Mutating a nanobody against a PspA-associated domain-containing protein

The starting design was a 116-residue nanobody that sat against the helices and C-terminal tail of its target, a PspA-associated domain-containing protein (possibly a single domain of it). All structures and binding outcomes described here were computed, and none was measured experimentally.

Target sequence: MIVRIMGEGQVRLADGHLTELNKLDDELLSEMENGDGPGFRRTLQALLTRVRDLGEPLPDDSLEPSELILPSPDATLDEVRDLLSDDGLIPG

Starting nanobody: EVQLVESGGGLVQAGGSLRLSCAASGSLFSISRMGWYRQAPGKQRVVVASISSDGTTEYSNSVKGRFTISRDNAKNTVYLQMNSLKPEDTAVYYCWLRVLIFKRYWGQGTQVTVSS

Predicted complex (target, then binder):
Amino acid sequence: MIVRIMGEGQVRLADGHLTELNKLDDELLSEMENGDGPGFRRTLQALLTRVRDLGEPLPDDSLEPSELILPSPDATLDEVRDLLSDDGLIPG
Amino acid sequence: EVQLVESGGGLVQAGGSLRLSCAASGSLFSISRMGWYRQAPGKQRVVVASISSDGTTEYSNSVKGRFTISRDNAKNTVYLQMNSLKPEDTAVYYCWLRVLIFKRYWGQGTQVTVSS
Repeated sequence: MIVRIMGEGQVRLADGHLTELNKLDDELLSEMENGDGPGFRRTLQALLTRVRDLGEPLPDDSLEPSELILPSPDATLDEVRDLLSDDGLIPG
Repeated sequence: EVQLVESGGGLVQAGGSLRLSCAASGSLFSISRMGWYRQAPGKQRVVVASISSDGTTEYSNSVKGRFTISRDNAKNTVYLQMNSLKPEDTAVYYCWLRVLIFKRYWGQGTQVTVSS
């Protein structure tokens, strides 16, 4: 899977690594539902760190399209919640 | 990319049962959370049930005790067993698949109609 981290670039991530990321993803969802801004920020940074550690970086001039787009490390809870209203939580 | 195909909908009398199936194509099934939502004409979408990659289930209060979600990773399929159906369960039922909270896929839906 090709993953883009906004403001950084693309990594190639083997699909099996998404299982490990699911725990951090479940924490993000809980923190967003509870309005825990500081917790959300810490967990987002941890998730992005694991994506960087598990992924193989692609060159900046890569032509491969991203299959998954992750927010920048400095994205706030409210910014991510707004981005997900159409695609992430409930379609439409 | 992922494609989701729902089946098993139809017309059933109140108190009856139906089993919905959702077949997923692609490699992401076994690592993804999956679930169902439903939408009646002119109504908002309502979350029905979800199941994690490790089999942990969640249900909305309106269906708890009547519906059971399950998954078969060998067949890349998620099931929704719907028992004790009521006319208020009438809706189009959509299967969905989530790759982290940042990407979701859904199917075209299957109609369930519960007659009184």

Residues are numbered sequentially along each chain, not by an antibody scheme. The binder's CDR3 loop lay along a target helix, with Arg98 forming salt bridges to target Asp25 and Asp26, and Val99 through Phe102 resting on a leucine-rich surface. CDR1 met the same helix around target Asp15, Leu18 and Asn22, while the framework residues Tyr37, Arg45 and Trp106 gathered around Pro91 in the target's tail. Each new design was made from the best one so far, called the template.

The first design mutated isoleucine 31 to tyrosine in CDR1, and predicted binding was improved. Tyr31 kept the packing against target Asp15 and Leu18 and the backbone hydrogen bond to Asn22, and it also reached Gly16. Glycine leaves an open patch on a helix, which a flat ring may cover better than a branched side chain. This design became the template.

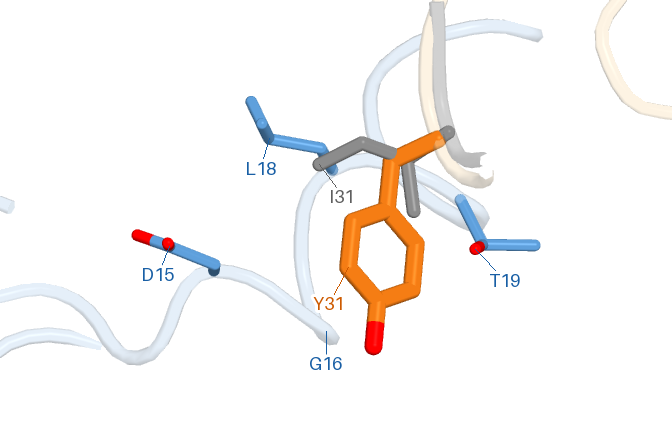
Isoleucine 31 (gray, the old side chain) to tyrosine (orange, the new one), with target Asp15, Gly16, Leu18 and Thr19 in blue. Dashes in these pictures mark polar contacts in a single prediction; the description keeps to bonds found in a majority of the models.

Mutating tyrosine 31 to phenylalanine left predicted binding essentially unchanged. Phe31 made the same contacts with target Asp15, Gly16, Leu18 and Asn22, suggesting that the ring mattered here and the hydroxyl added little. The template kept Tyr31.

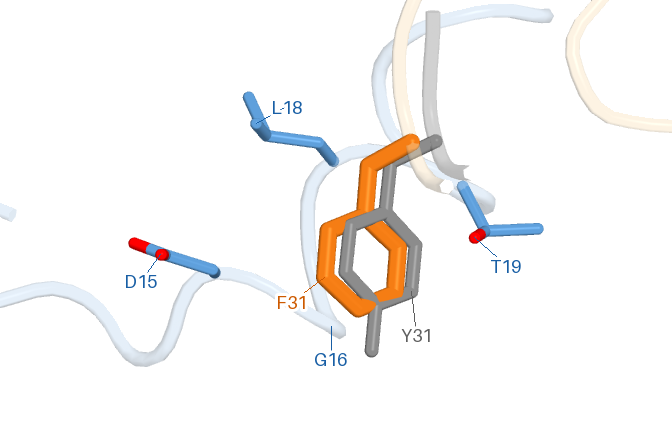
Tyrosine 31 to phenylalanine, beside target Asp15, Gly16, Leu18 and Thr19.

With arginine 104 to glutamine in CDR3, predicted affinity was about the same. Arg104 had hydrogen-bonded to the backbone of target Leu89 and leaned on Pro91, whereas Gln104 simply rested against Leu89. Neither the charge nor that hydrogen bond seemed essential. The mutation was not carried forward.

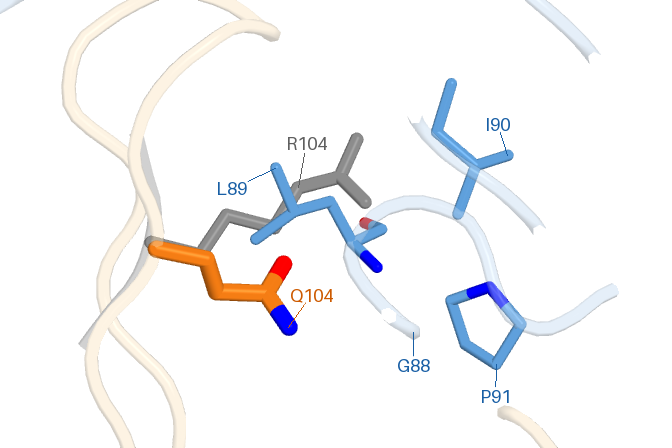
Arginine 104 to glutamine, near target Leu89, Ile90 and Pro91.

The next design combined tyrosine 31 to isoleucine, aspartate 54 to glutamate and arginine 104 to glutamine, and its predicted binding was weaker. Ile31 touched target Thr19 but no longer Gly16, and binder Ser27 and Leu28 lost their hold on target Asp15. Position 54 in CDR2 had no lasting contact in either form, and Gln104 had been neutral alone, so removing the ring at 31 was the likeliest cause.

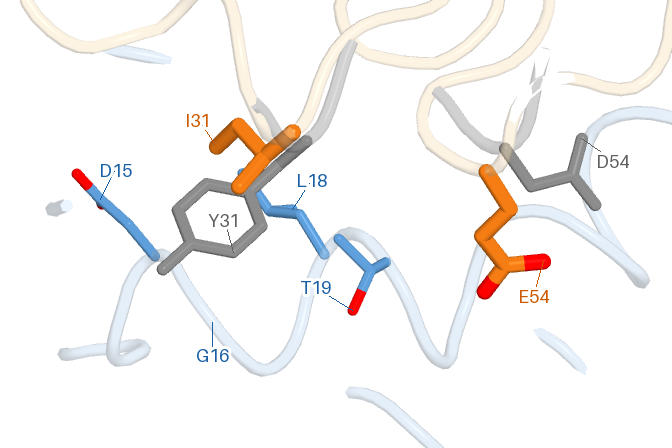
Tyrosine 31 to isoleucine and aspartate 54 to glutamate, with target Asp15, Gly16, Leu18 and Thr19.

Together, glutamate 58 to serine, leucine 100 to tyrosine and isoleucine 101 to tyrosine were predicted to impair binding severely. In the template, Glu58 of CDR2 made no stable contact, Leu100 lay against target Leu18, Leu21, Asn22 and Asp25, and Ile101 nestled among target Leu28, Leu29, Met32 and Leu84. The variant could not be placed reliably, so its contacts were unknown. Two bulky rings with polar tips may not have fitted this largely hydrophobic surface.

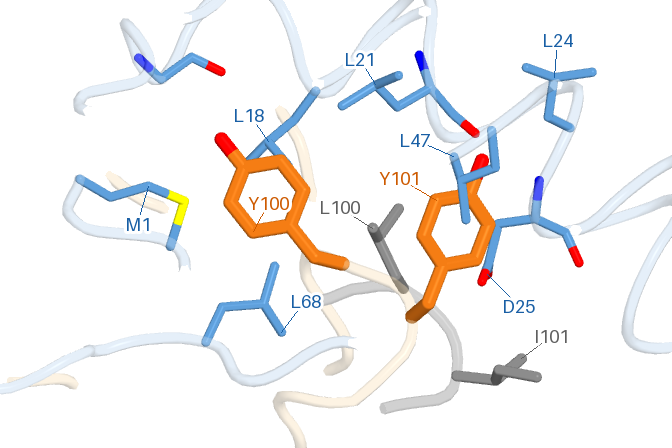
Leucine 100 to tyrosine and isoleucine 101 to tyrosine, overlaid on the template's pose near target Leu18, Leu21, Asp25 and Leu68.

Leucine 28 to tyrosine, arginine 33 to lysine and arginine 104 to isoleucine came next, and predicted affinity was higher. In CDR1, binder Leu28 had touched only target Asp15, while Tyr28 also packed against Met1 and hydrogen-bonded to Glu67. Arg33 had grazed target Asp26, whereas Lys33 hydrogen-bonded to the backbone of the terminal Gly92. Ile104 exchanged the arginine's hydrogen bond for nonpolar contact with target Ile90, alongside Pro91, and binder Arg98 gained a hydrogen bond to the Pro91 backbone. Any of the three could have contributed, and all entered the template.

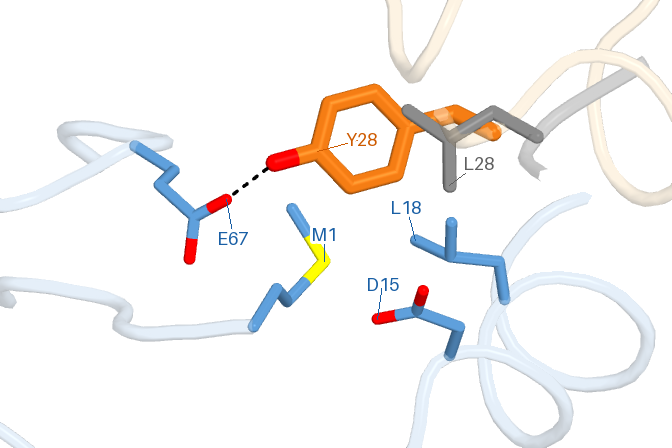
Leucine 28 to tyrosine, with target Met1, Asp15, Leu18 and Glu67.

Methionine 34 to valine, paired with lysine 103 to leucine, was predicted to strengthen binding. Lys103 in CDR3 had only brushed target Glu67 and Leu68, but Leu103 settled against Leu68, a natural partner for a hydrophobic side chain. Elsewhere, binder Tyr31 reached target Thr19 and binder Ser53 hydrogen-bonded to target Asn22. Position 34 in CDR1 had no stable target contact before or after, though an indirect effect could not be excluded. Both mutations were carried forward.

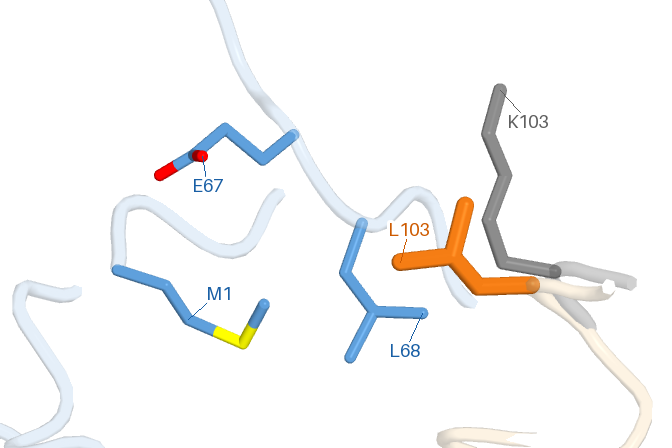
Lysine 103 to leucine, beside target Met1, Glu67 and Leu68.

Predicted binding for a design with tyrosine 28 to methionine, leucine 100 to asparagine and isoleucine 101 to leucine was greatly reduced. Met28 lost target Met1 and the hydrogen bond to Glu67. Asn100 hydrogen-bonded to target Asp25 but gave up Leu21, and Leu101 gained target Met32 while losing Ile90. The salt bridge from binder Arg98 to Asp25 also disappeared. The new polar contact apparently could not offset these losses, although no one mutation could be singled out.

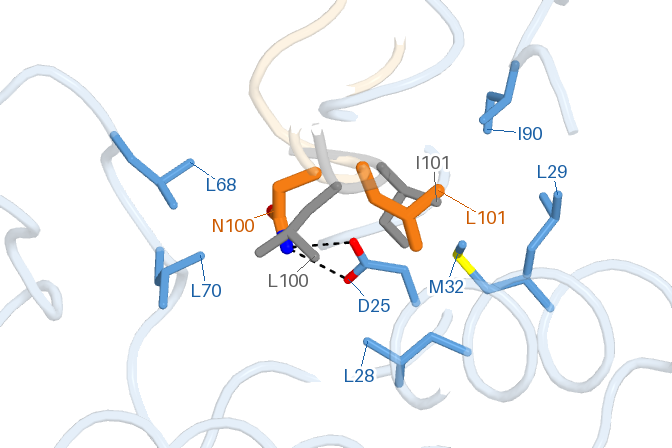
Leucine 100 to asparagine and isoleucine 101 to leucine, with target Asp25, Leu28, Leu29, Met32 and Leu68.

On its own, phenylalanine 102 to tyrosine made predicted binding much weaker. Phe102 had sat in a pocket formed by target Leu28, Leu70, Pro71 and Val80. Tyr102 stayed there but traded Leu28 for Leu84, and neighboring Ile101 lost target Leu29. Burying a hydroxyl without a hydrogen-bond partner is costly, which probably explained why a difference that was immaterial at position 31 mattered so much here.

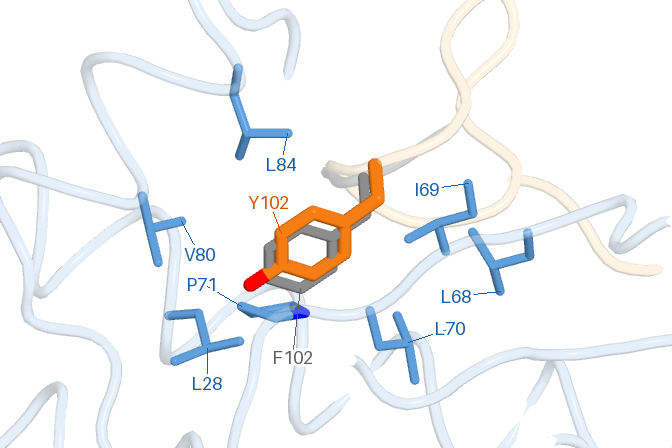
Phenylalanine 102 to tyrosine, among target Leu28, Leu70, Pro71, Val80 and Leu84.

When tyrosine 28 to phenylalanine, tyrosine 31 to methionine and phenylalanine 102 to threonine were combined, predicted affinity was far lower. No dependable binding arrangement emerged, so only the template offered clues. The mutations removed the hydroxyl that could bond to target Glu67, the ring over Gly16 and the ring in the hydrophobic pocket, which a small, polar threonine would be unlikely to fill.

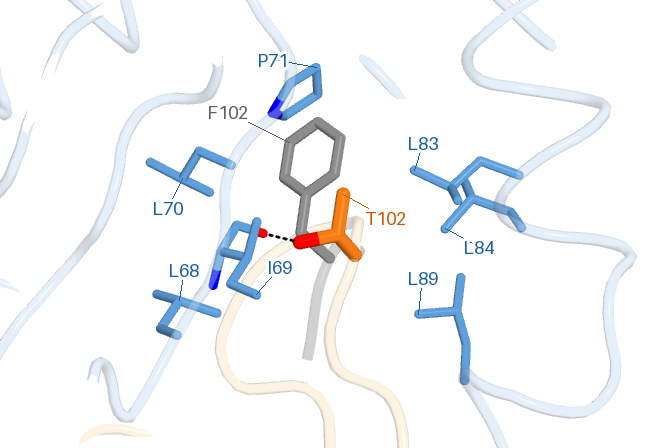
Phenylalanine 102 to threonine, with target Leu68, Leu70, Pro71 and Leu84.

Another design carried lysine 33 to tyrosine, arginine 98 to histidine and leucine 100 to histidine, which were predicted to weaken binding sharply. Its position on the target was uncertain. In the template, Lys33 and Arg98 both formed salt bridges with target Asp26, Arg98 also paired with Asp25, and Leu100 lay against Leu21, Asp25 and Leu68. Tyrosine and mostly uncharged histidine were plausibly poor substitutes for two positive charges and an aliphatic side chain.

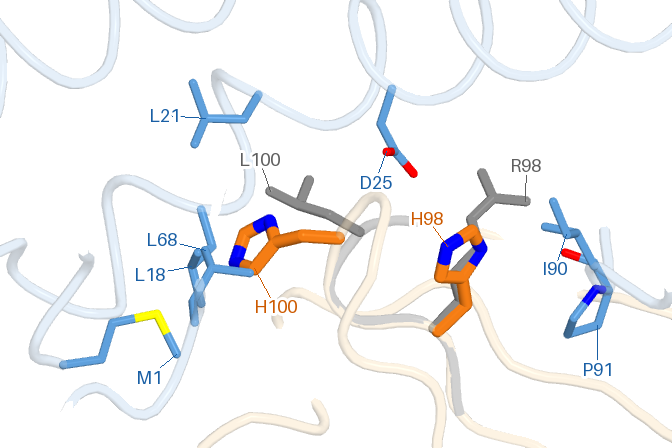
Arginine 98 to histidine and leucine 100 to histidine, overlaid on the template's pose near target Leu21, Asp25, Leu68 and Pro91.

Tyrosine 28 to phenylalanine with lysine 33 to isoleucine reduced predicted binding. Phe28 still packed against target Met1 and Asp15 but could not hydrogen-bond to Glu67. Ile33 only skimmed target Asp26, losing both the salt bridge and the bond to Gly92. With packing largely preserved, these polar contacts were the likely explanation, though the shares of the two positions could not be separated.

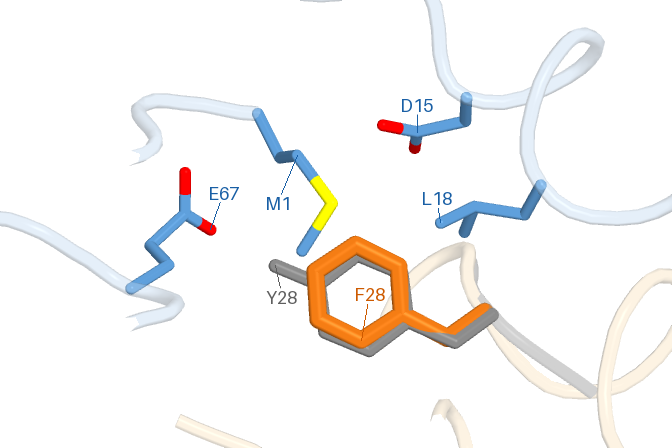
Tyrosine 28 to phenylalanine, near target Met1, Asp15, Leu18 and Glu67.

After lysine 33 to arginine and phenylalanine 102 to tryptophan, predicted affinity was lower. Arg33 kept the salt bridge to target Asp26 but not the hydrogen bond to Gly92. Trp102 retained the pocket contacts and added target Leu44 and Leu84. Meanwhile, hydrogen bonds to target Asn22 shifted from binder Tyr31 and Ser53 to the CDR3 backbone, and binder Ser27 let go of target Asp15. The larger ring may have nudged the binder out of position, so touching more of the target was no guarantee of a better fit.

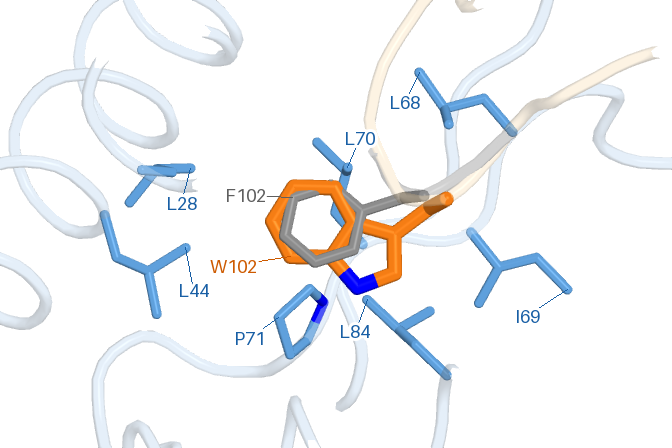
Phenylalanine 102 to tryptophan, among target Leu28, Leu44, Leu70, Pro71 and Leu84.

The single mutation isoleucine 101 to leucine was predicted to impair binding greatly. Leu101 kept the backbone hydrogen bond to target Asp25 and the contacts with Leu28 and Leu29, but no longer reached Leu84 or Ile90. Binder Leu103 also came away from target Leu68. Isoleucine and leucine differ only in where they branch, so shape appeared to matter here as well as hydrophobicity. This mutation could also account for much of the decline in the earlier design that included it.

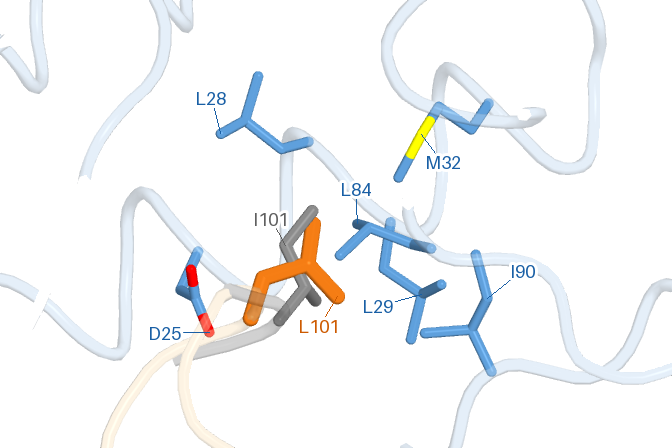
Isoleucine 101 to leucine, with target Asp25, Leu28, Leu29, Leu84 and Ile90.

For the combination of tyrosine 28 to phenylalanine, tyrosine 31 to arginine and phenylalanine 102 to tyrosine, predicted binding was far weaker. The modelled complex was too uncertain for contacts to be read. Tyr102 had already caused a large decline alone and may have been sufficient, so little could be concluded about the two CDR1 mutations.

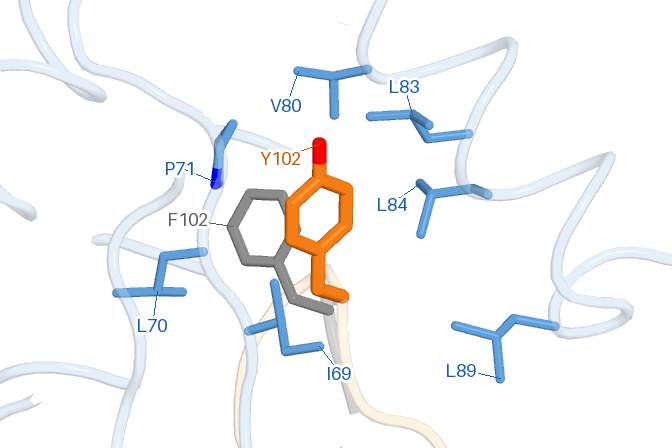
Phenylalanine 102 to tyrosine, near target Leu70, Pro71, Val80 and Leu84.

Mutating arginine 98 to glycine lowered predicted affinity steeply. Arg98 had linked target Asp25 and Asp26 on the helix with the backbone of Pro91 in the tail, while Gly98 made no lasting contact. Binder Lys33 and Arg45 also lost their contacts with target Gly92 and Leu89, respectively. The long, charged side chain probably helped hold the tail against the binder, and glycine may also have loosened CDR3.

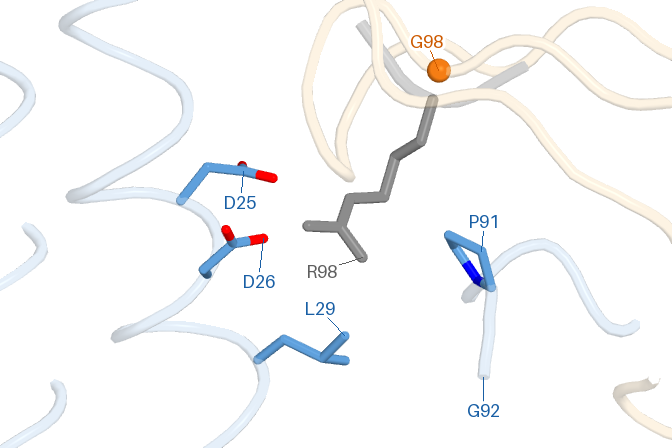
Arginine 98 to glycine, with target Asp25, Asp26, Pro91 and Gly92.

The best design overall was the template carrying isoleucine 31 to tyrosine, leucine 28 to tyrosine, arginine 33 to lysine, arginine 104 to isoleucine, methionine 34 to valine and lysine 103 to leucine. Its predicted binding was much stronger than that of the starting design, and its interface was modelled with confidence.

Final nanobody: EVQLVESGGGLVQAGGSLRLSCAASGSYFSYSKVGWYRQAPGKQRVVVASISSDGTTEYSNSVKGRFTISRDNAKNTVYLQMNSLKPEDTAVYYCWLRVLIFLIYWGQGTQVTVSS

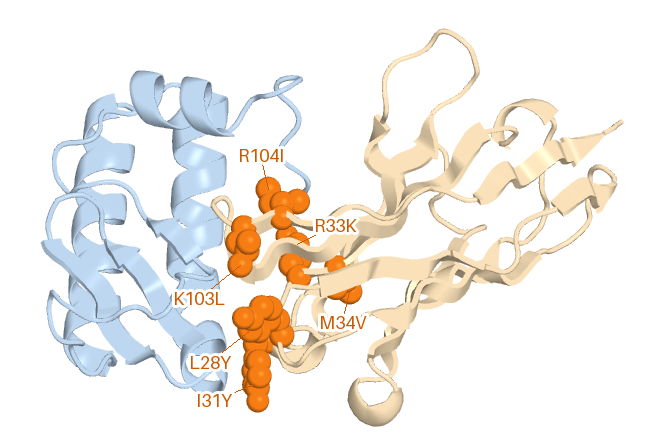
The final complex, with the target in pale blue, the binder in pale orange and the side chains that differ from the start as orange spheres.

Against this target, the predictions favored a binder anchored by three CDR3 residues: Arg98 against the target's acidic Asp25 and Asp26, beta-branched Ile101 spanning target Leu28, Leu29, Leu84 and Ile90, and Phe102 in the hydrophobic pocket by target Leu70, Pro71 and Val80. In CDR1 they favored an aromatic ring at position 31, either tyrosine or phenylalanine, over target Gly16. On the less direct evidence of combined mutations, they also favored binder Tyr28 and Lys33 for polar contacts, and aliphatic side chains at binder positions 100, 103 and 104. They argued against removing the side chain of Arg98, moving the branch of Ile101 or adding a hydroxyl to Phe102 and, more tentatively, against polar residues at 100 or a much smaller or larger side chain at 102.